# Nanobody variants against a cold shock domain-containing protein from Chloroflexota

Target sequence: MSSRLRAVTCQRCGSGFVLTTNYLDLLARRGVKVVVPALCPTCFLATGPLRKERGKVKWFDSRKHYGFIITEEGREIFFHEKQILGDGLDGPKEGQVALFHVRYRVEGPEALNVELTRG

Starting nanobody, numbered sequentially along the chain: QVKLEESGGGLVQAGGSLRLSCAASGSISSINAMGWFRQAPGKEREFVADIFLGGGRTYYADSVKGRFTIYRDNYKNTVYLQMNSLKPEDTAVYYCNAMRFSDGEEYWGQGTQVTVSS

A model of the two together, with the target as the first chain:
Amino acid sequence: MSSRLRAVTCQRCGSGFVLTTNYLDLLARRGVKVVVPALCPTCFLATGPLRKERGKVKWFDSRKHYGFIITEEGREIFFHEKQILGDGLDGPKEGQVALFHVRYRVEGPEALNVELTRG
Amino acid sequence: QVKLEESGGGLVQAGGSLRLSCAASGSISSINAMGWFRQAPGKEREFVADIFLGGGRTYYADSVKGRFTIYRDNYKNTVYLQMNSLKPEDTAVYYCNAMRFSDGEEYWGQGTQVTVSS
Repeated sequence: MSSRLRAVTCQRCGSGFVLTTNYLDLLARRGVKVVVPALCPTCFLATGPLRKERGKVKWFDSRKHYGFIITEEGREIFFHEKQILGDGLDGPKEGQVALFHVRYRVEGPEALNVELTRG
Repeated sequence: QVKLEESGGGLVQAGGSLRLSCAASGSISSINAMGWFRQAPGKEREFVADIFLGGGRTYYADSVKGRFTIYRDNYKNTVYLQMNSLKPEDTAVYYCNAMRFSDGEEYWGQGTQVTVSS
């Protein structure tokens, strides 16, 4: 029986990383229970456990495949259609509640792992 | 009112390059993104690329990624589309588009023909 390390993509920085038992142990000690972690060790140690934020879809352009989410604090967060989890056929609609992680880039924040839920 | 004027289209051999320009004038202070769509004969207009005027974020259709580059001149209200490694399937009328994010208002240019011969 063999065990092999897998490369995983960090949802914060986009870098590939290897899922090790040491990192899984670190996550467990910090109360993070996941099958596949969303963050590389560097981003996790810099930001702590990755918790989803809540907002509402402000608008979405199906031709361009992107839109914006607005949080309760008034922040506008860019998201691309490919970050939407699940296979909902209707696409994002204005006012729809969204749960998401935020990735910070030079161009500004971006929503990742977007869950569109019922309002 | 926002007015968009395209230029730079023409006839080019496959593998060649062209640069399109789109100059914006009028009430442009509220425009958040500028970019390009294209329409080949008998097909629907499709998104090509755009650039956010705040922050400079760019977005490309998969069919042009790596071949086309969109950029702007900070001192002019002009956006450019550099098209490299052109293919016959890039033949289309290219339309400049500008968008205001607050209300979704869009503005369109007249279009410029790009023809890529084999």

All structures and outcomes here were computed, and none rests on a binding measurement.

## 1. Variant p.Asp50Leu, p.Arg57Ala

With p.Asp50Leu and p.Arg57Ala in CDR2, the nanobody scored far below the starting design, which was kept. No reliable pose emerged.

The binder's Asp50 had formed a salt bridge with target Lys64 and had both hydrogen-bonded to and rested against target Tyr66. Its Arg57 had lain along the target's Phe78 and Glu107, hydrogen-bonded to the backbone of Gly108 and Pro109, and paired with Glu110. Neither leucine nor alanine has a side chain capable of such polar bonds, a likely reason for the loss, though their separate effects were unknown.

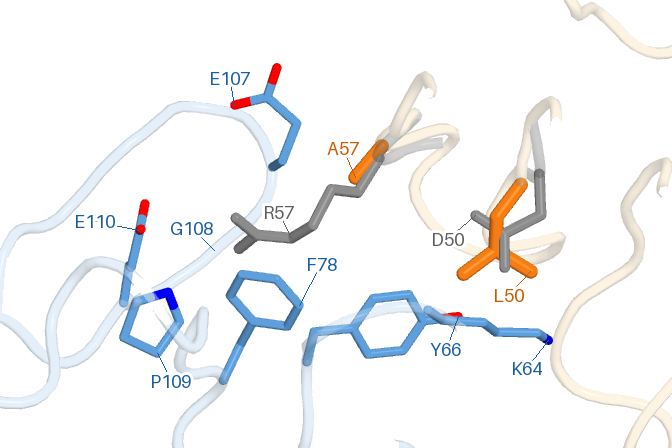
Close-up of p.Arg57Ala and p.Asp50Leu, laid onto the earlier pose near target Lys64, Tyr66, Phe78 and Glu110, with old side chains gray, new ones orange and target residues blue. These views use one predicted model apiece and draw its polar contacts as dashes; the text counts only contacts that most of the models share.

## 2. Variant p.Phe101Met

The CDR3 substitution p.Phe101Met was predicted to impair binding, so the starting design stayed. The binder's Phe101 had packed against target Trp59 and Phe68, with its backbone hydrogen-bonded to Trp59. The variant could not be placed with confidence. Methionine is hydrophobic but flexible, and probably made a poorer partner for these aromatic residues than a flat, rigid ring.

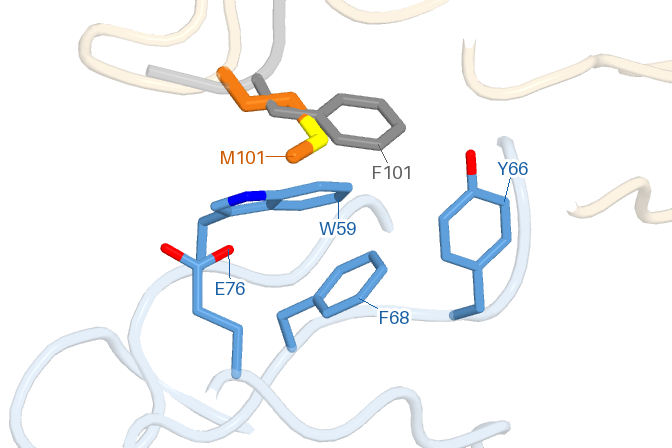
The p.Phe101Met substitution beside target Trp59, Tyr66 and Phe68.

## 3. Variant p.Gly54Ile, p.Tyr59Met, p.Glu106Ser

Combining p.Gly54Ile and p.Tyr59Met in CDR2 with p.Glu106Ser in CDR3 gave a variant that scored above the starting design. It became the best design so far.

Binder position 54 had no lasting contact before or after. Met59 kept the tyrosine's packing against target Tyr66 and Phe78, but not His80. Ser106 only grazed target Arg63, giving up the glutamate's salt bridge there along with its unfavorable closeness to target Asp61. Elsewhere, binder Asn97 gained a hydrogen bond to target Lys64, and binder Met99 settled against target Asp61 and Lys64. No single substitution could be credited.

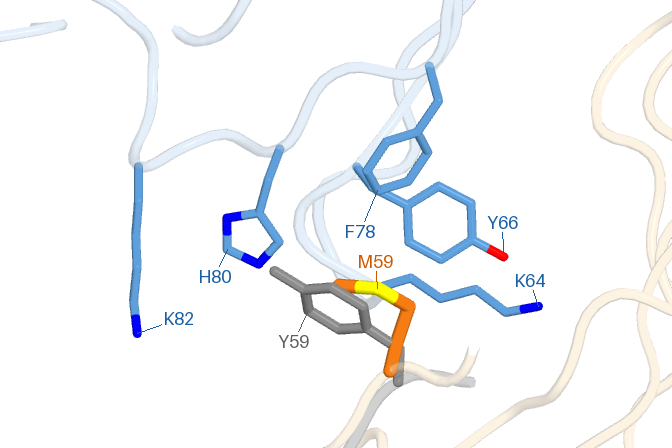
The p.Tyr59Met substitution with target Tyr66, Phe78 and His80.

## 4. Variant p.Met99Arg

Introducing p.Met99Arg in CDR3 was predicted to impair binding severely, and variant 3 remained the best design so far. The binder's Met99 had nestled against target Trp59, Asp61 and Lys64, whereas the arginine variant had no dependable pose. Arginine might have paired with Asp61, but it also brought a long, positive side chain toward Lys64. Repulsion or crowding may have outweighed any attraction.

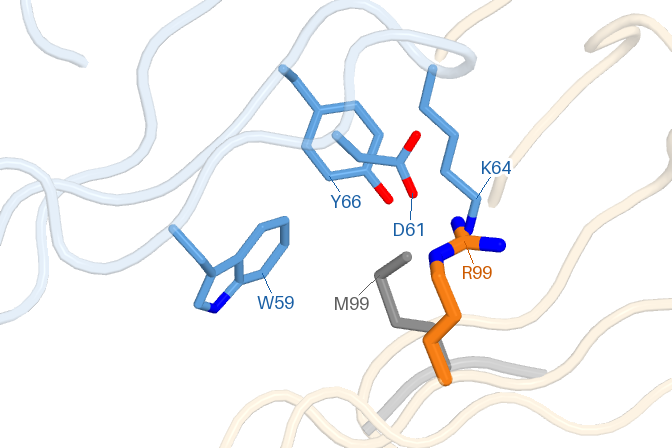
The p.Met99Arg substitution, laid onto the earlier pose among target Trp59, Asp61 and Lys64.

## 5. Variant p.Met99His, p.Gly104Arg

Together, p.Met99His and p.Gly104Arg in CDR3 were predicted to improve binding over variant 3, and both were carried forward.

The binder's His99 still packed on target Trp59, and replaced methionine's packing against target Asp61 and Lys64 with a hydrogen bond to Lys64. Histidine is compact and mostly neutral, so it can accept such a bond where arginine cannot. Binder Arg104 lay against target Trp59, which glycine had hardly reached, and arginine's flat, charged end generally suits an indole ring. The gain came despite binder Phe101 losing its backbone hydrogen bond to that tryptophan. Either substitution, or both, could have been responsible.

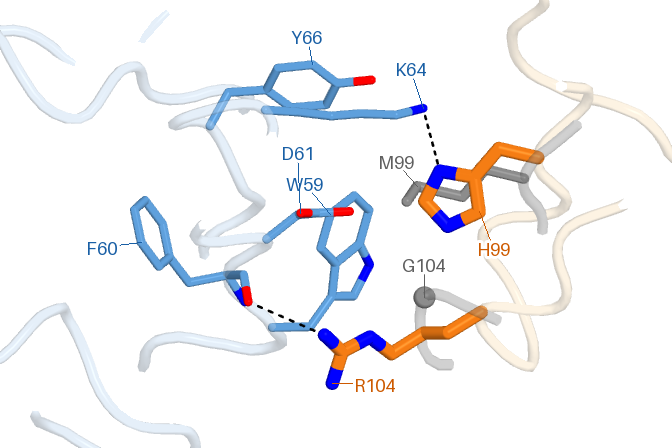
The p.Met99His and p.Gly104Arg substitutions near target Trp59, Asp61 and Lys64.

## 6. Variant p.Gly55Asp, p.Phe101Gln

A variant carrying p.Gly55Asp in CDR2 and p.Phe101Gln in CDR3 scored far below variant 5 and was dropped. Its position on the target was uncertain. The binder's Gly55 had just brushed target Glu107, so aspartate could have brought like charges together. Glutamine, meanwhile, put a polar amide in place of the ring that had packed on target Trp59 and Phe68. Both were plausible causes.

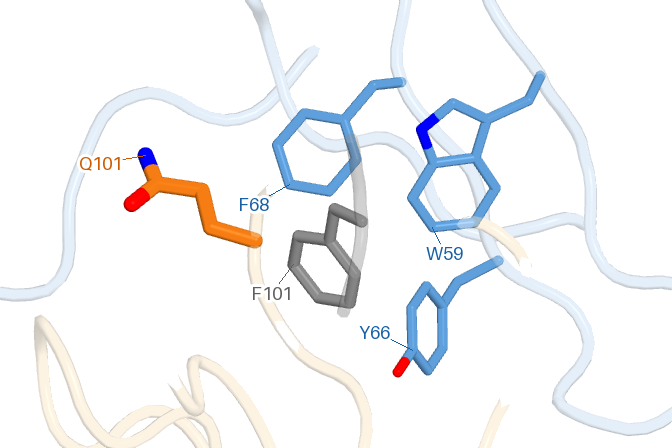
The p.Phe101Gln substitution, laid onto the earlier pose by target Trp59, Tyr66 and Phe68.

## 7. Variant p.Phe52Leu

On its own, p.Phe52Leu in CDR2 was predicted to impair binding greatly, leaving variant 5 in place. The binder's Phe52 had touched an aromatic cluster of target Tyr66, Phe68 and Phe78. Leucine reached only Tyr66, and new packing between binder Asp50 and target Lys64 did not compensate. Hydrophobicity alone seemed insufficient here, as the site apparently needed the breadth of a ring.

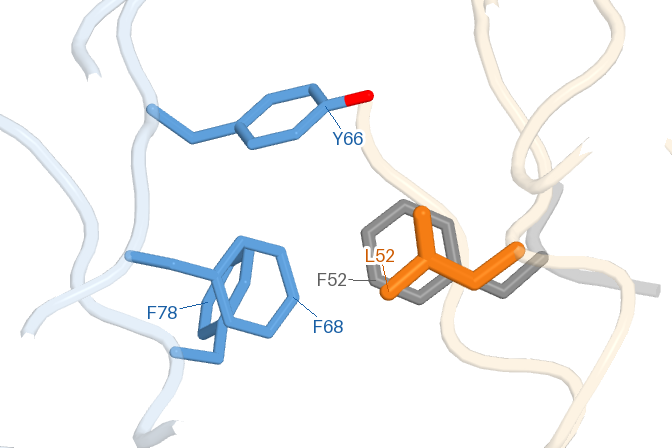
The p.Phe52Leu substitution facing target Tyr66, Phe68 and Phe78.

## 8. Variant p.Asp50Glu, p.Gly55Ser, p.Met59Ala

The CDR2 substitutions p.Asp50Glu, p.Gly55Ser and p.Met59Ala jointly scored far below variant 5 and were not retained. No trustworthy pose was found.

Glutamate preserved the charge of binder Asp50, but its extra length may have misaligned the bonds to target Lys64 and Tyr66. Alanine was probably too short to replace methionine against target Tyr66 and Phe78. Serine added a side chain where glycine had skimmed target Glu107. These effects could not be separated.

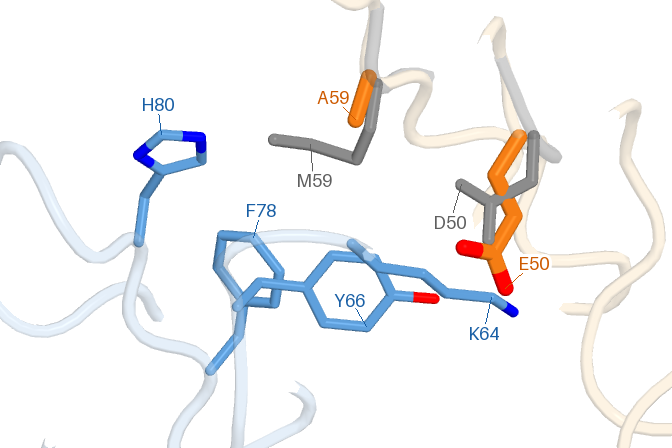
The p.Asp50Glu and p.Met59Ala substitutions, laid onto the earlier pose with target Lys64, Tyr66, Phe78 and His80.

## 9. Variant p.Met59Tyr

Restoring the original CDR2 residue through p.Met59Tyr was predicted to impair binding sharply relative to variant 5, so methionine stayed. The binder's Met59 had packed on target Tyr66 and Phe78, and the reversion left the pose in doubt. Tyrosine had fitted against those same residues in the starting design, so the contacts did not explain the result. The preference for methionine may have depended on the other substitutions acquired since.

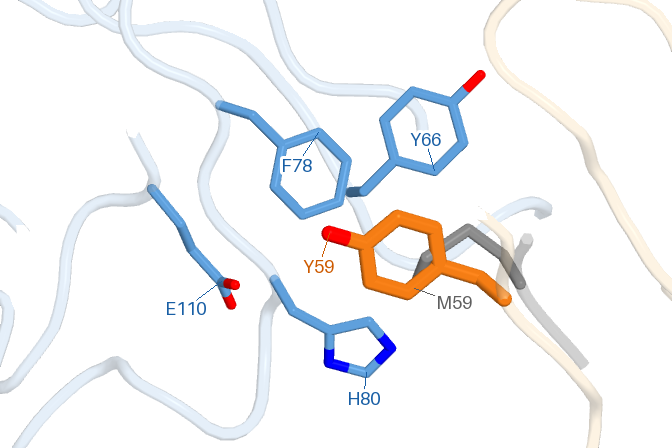
The p.Met59Tyr substitution near target Tyr66, Phe78 and His80.

## 10. Variant p.Asp50Ser

Changing only p.Asp50Ser in CDR2 produced a design that scored far below variant 5 and was set aside. No convincing complex was modelled. The shorter, neutral serine could not reproduce the salt bridge from binder Asp50 to target Lys64, and may also have fallen short of target Tyr66. As an isolated change, it showed that the aspartate mattered in its own right.

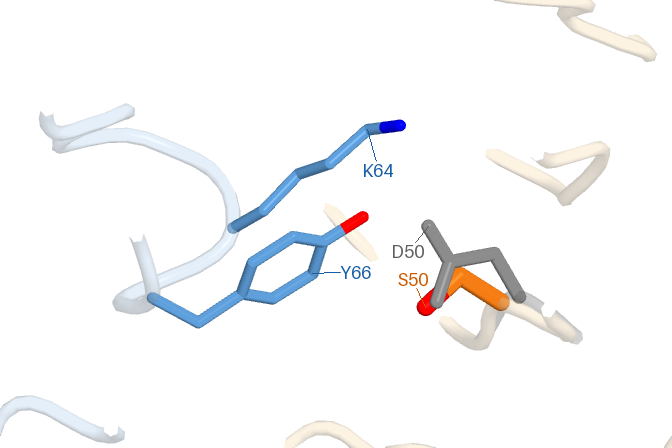
The p.Asp50Ser substitution, laid onto the earlier pose beside target Lys64 and Tyr66.

## 11. Variant p.Asp50Phe, p.Phe52Met

Pairing p.Asp50Phe with p.Phe52Met in CDR2 was predicted to impair binding heavily, and variant 5 was again kept. The pose was unresolved. Phenylalanine put uncharged bulk where binder Asp50 had bonded to target Lys64 and Tyr66, while methionine removed the ring facing target Tyr66, Phe68 and Phe78. Moving an aromatic residue along the chain evidently did not preserve its role, although either change might have caused the drop.

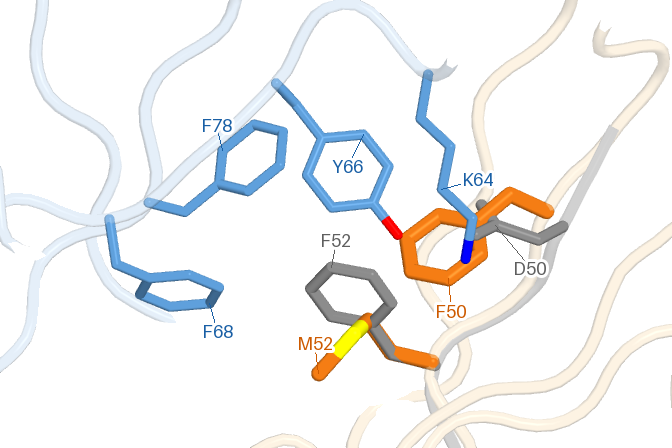
The p.Phe52Met and p.Asp50Phe substitutions, laid onto the earlier pose with target Lys64, Tyr66, Phe68 and Phe78.

## 12. Variant p.Ser106Glu

The CDR3 reversion p.Ser106Glu scored above variant 5 and became the best design so far. The binder's Ser106 had made no steady contact, whereas glutamate recovered the salt bridge with target Arg63. That charge pairing most likely explained the gain. It also suggested that variant 3 had advanced despite its serine, since a group of substitutions can carry an unhelpful member.

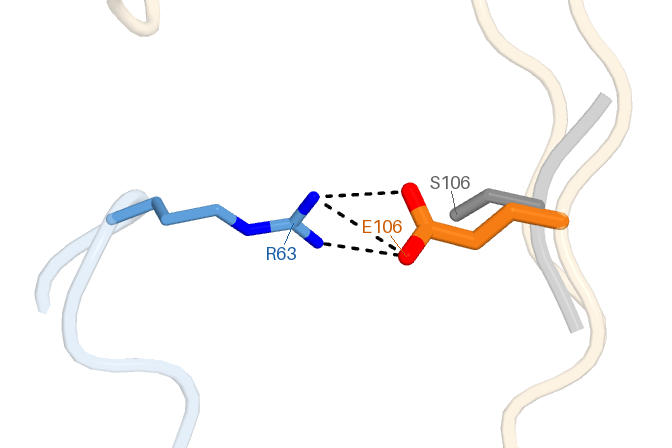
The p.Ser106Glu substitution next to target Arg63.

## 13. Variant p.Phe52Lys

With p.Phe52Lys in CDR2, the nanobody scored far below variant 12, and phenylalanine was retained. Lysine made no stable contact where the ring had met target Tyr66, Phe68 and Phe78. Binder Arg104 also lost its packing on target Trp59, and binder Arg57 came near the like-charged target Arg105. As with leucine, removing the ring appeared costly, and here the disturbance spread to other contacts.

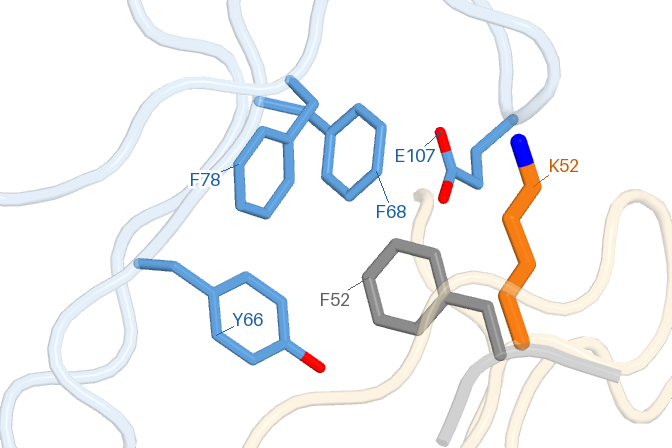
The p.Phe52Lys substitution with target Tyr66, Phe68, Phe78 and Glu107.

## 14. Variant p.Gly55Asn, p.Phe101Tyr

Adding p.Gly55Asn in CDR2 and p.Phe101Tyr in CDR3 was predicted to impair binding substantially, so variant 12 stood.

Locally, both looked favorable. Binder Asn55 hydrogen-bonded to the backbone of target Glu107, which glycine had scarcely touched. Binder Tyr101 kept the packing on target Trp59 and Phe68 and added a hydrogen bond to Tyr66. However, binder Arg57 lost its bond to the backbone of target Gly108. Replacing a flexible glycine may have strained the loop, but the contacts did not account for so large a drop.

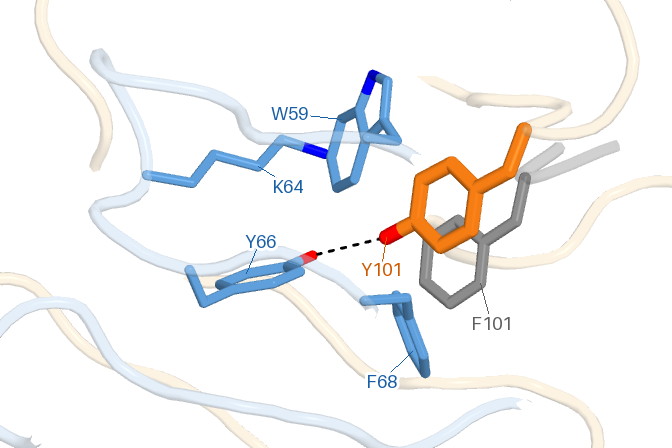
The p.Phe101Tyr substitution near target Trp59, Tyr66 and Phe68.

## 15. Variant p.Phe101Trp

The CDR3 substitution p.Phe101Trp scored about level with variant 12, which remained the best design so far. Like phenylalanine, the binder's Trp101 packed against target Trp59 and Phe68, though binder His99 lost its own contact with Trp59. Set beside the methionine result, this suggested that an aromatic face suited the position and that a larger one added nothing overall.

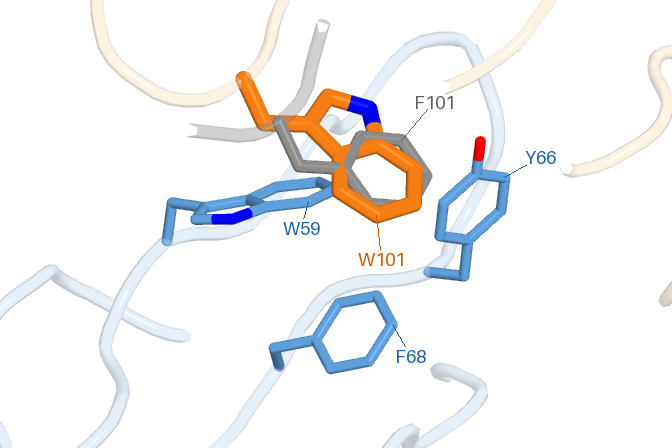
The p.Phe101Trp substitution beside target Trp59, Tyr66 and Phe68.

## 16. Variant p.Asp50Thr, p.Arg104Met, p.Glu106Tyr

Making p.Asp50Thr in CDR2 alongside p.Arg104Met and p.Glu106Tyr in CDR3 was predicted to impair binding severely. Variant 12 was kept, and the new design had no credible pose.

Each substitution removed a charged partner. Binder Asp50 had paired with target Lys64, and binder Glu106 with target Arg63. Binder Arg104, besides resting on target Trp59, had by then formed a salt bridge with target Glu94. Losing this charge complementarity probably drove the decline, in unknown shares.

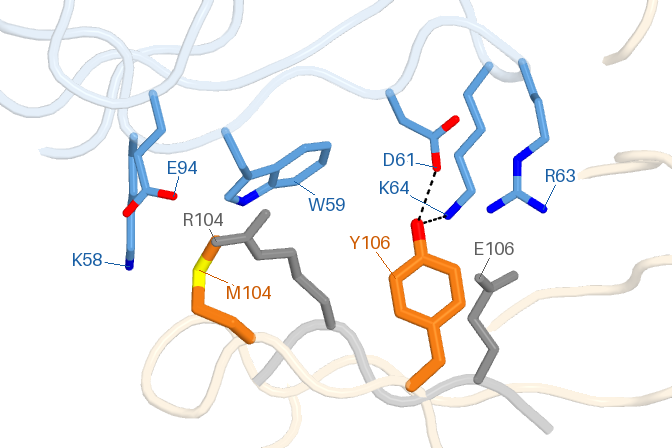
The p.Arg104Met and p.Glu106Tyr substitutions with target Trp59, Arg63 and Glu94.

## 17. Variant p.Asp50Val, p.Met59Ile, p.Phe101Val

The combination of p.Asp50Val and p.Met59Ile in CDR2 with p.Phe101Val in CDR3 scored far below variant 12 and was discarded.

Binder Val50 still touched target Tyr66 but lost the polar bonds to it and to Lys64. Binder Ile59 matched methionine's packing, which now covered target Tyr66, Phe78 and His80. Binder Val101 kept target Phe68 and gained a backbone hydrogen bond to Trp59, but no longer packed on that ring. Target Lys64 found other partners, a hydrogen bond from binder Asn97 and a salt bridge from binder Glu106, without rescuing the design. The valines were the likelier causes, though neither was tested alone.

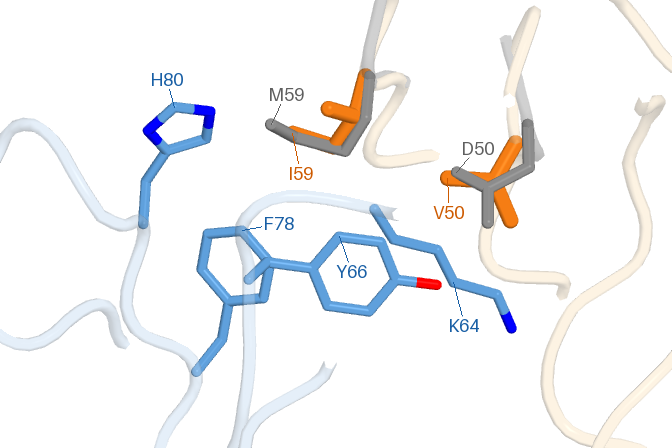
The p.Met59Ile and p.Asp50Val substitutions with target Lys64, Tyr66, Phe78 and His80.

## 18. Variant p.Asp50Gln, p.Arg57Lys

In CDR2, p.Asp50Gln and p.Arg57Lys together scored below variant 12 and were not adopted.

Binder Gln50 hydrogen-bonded to and packed on target Lys64 and Tyr66, but could form no salt bridge. Binder Lys57 stayed against target Phe78 and Glu107, yet lost arginine's bonds to Gly108, Pro109 and Glu110. Binder Arg104 gained a hydrogen bond to the backbone of target Lys58, while binder Met59 and His99 lost their packing on target His80 and Trp59, respectively. Glutamine's hydrogen bonds may explain why this decline was milder than the others involving position 50.

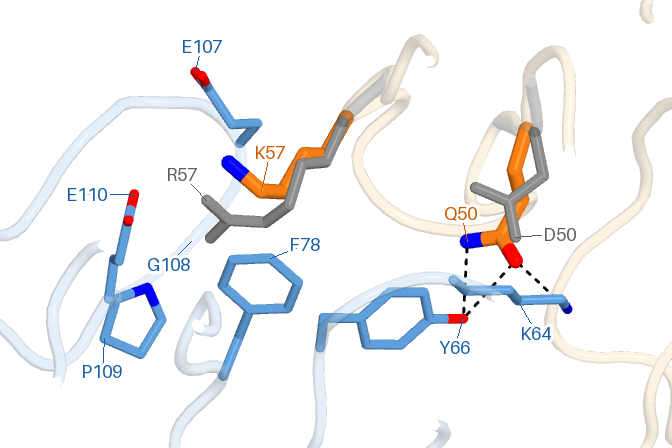
The p.Arg57Lys and p.Asp50Gln substitutions near target Lys64, Tyr66, Phe78 and Glu110.

## The resulting design and what the target favors

Variant 12 was the best overall and scored far above the starting nanobody, with a confidently predicted interface. It carried p.Gly54Ile, p.Tyr59Met, p.Met99His and p.Gly104Arg, with position 106 back at its original glutamate.

Final sequence: QVKLEESGGGLVQAGGSLRLSCAASGSISSINAMGWFRQAPGKEREFVADIFLIGGRTMYADSVKGRFTIYRDNYKNTVYLQMNSLKPEDTAVYYCNAHRFSDREEYWGQGTQVTVSS

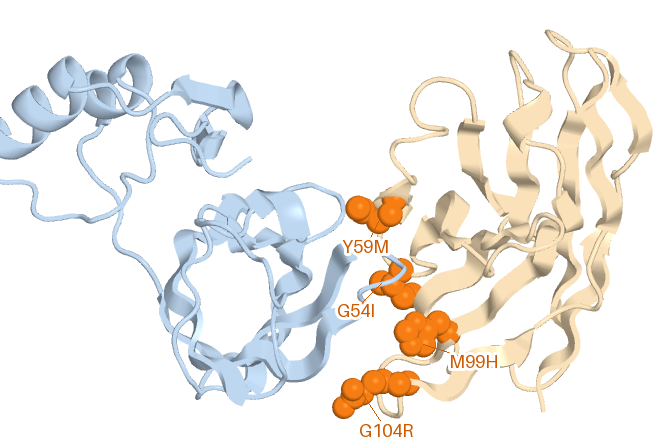
The whole final complex, with the target pale blue, the binder pale orange and side chains that differ from the start as orange spheres.

The predictions favored a binder that covered the target's exposed aromatic residues and matched the charges around them. For the aromatic surface, they favored phenylalanine at binder position 52, against target Tyr66, Phe68 and Phe78, and phenylalanine or tryptophan at 101, against target Trp59 and Phe68. Methionine suited binder position 59, beside target Tyr66, Phe78 and His80. The binder's framework contributed too, with Phe37 against target Arg63 and Lys64, Phe47 against Lys64, and Asp62 paired with target Lys82, although binder Lys65 lay near that same positive charge.

Among polar contacts, the clearest preferences were binder Asp50 for target Lys64 and Tyr66, and binder Glu106 for target Arg63. The predictions also favored binder Arg57 for the target's Glu107 to Glu110 stretch, His99 for target Trp59 and Lys64, and Arg104 for target Trp59 and Glu94, though each was judged only alongside other changes.

They argued against replacing binder Asp50, removing the ring at 52 or 101, placing arginine at 99, or restoring tyrosine at 59 in the altered design. Every variant that replaced binder Gly55 also fared badly, always in combination with other substitutions. Extra hydrogen bonds did not ensure better predicted binding when established contacts were lost.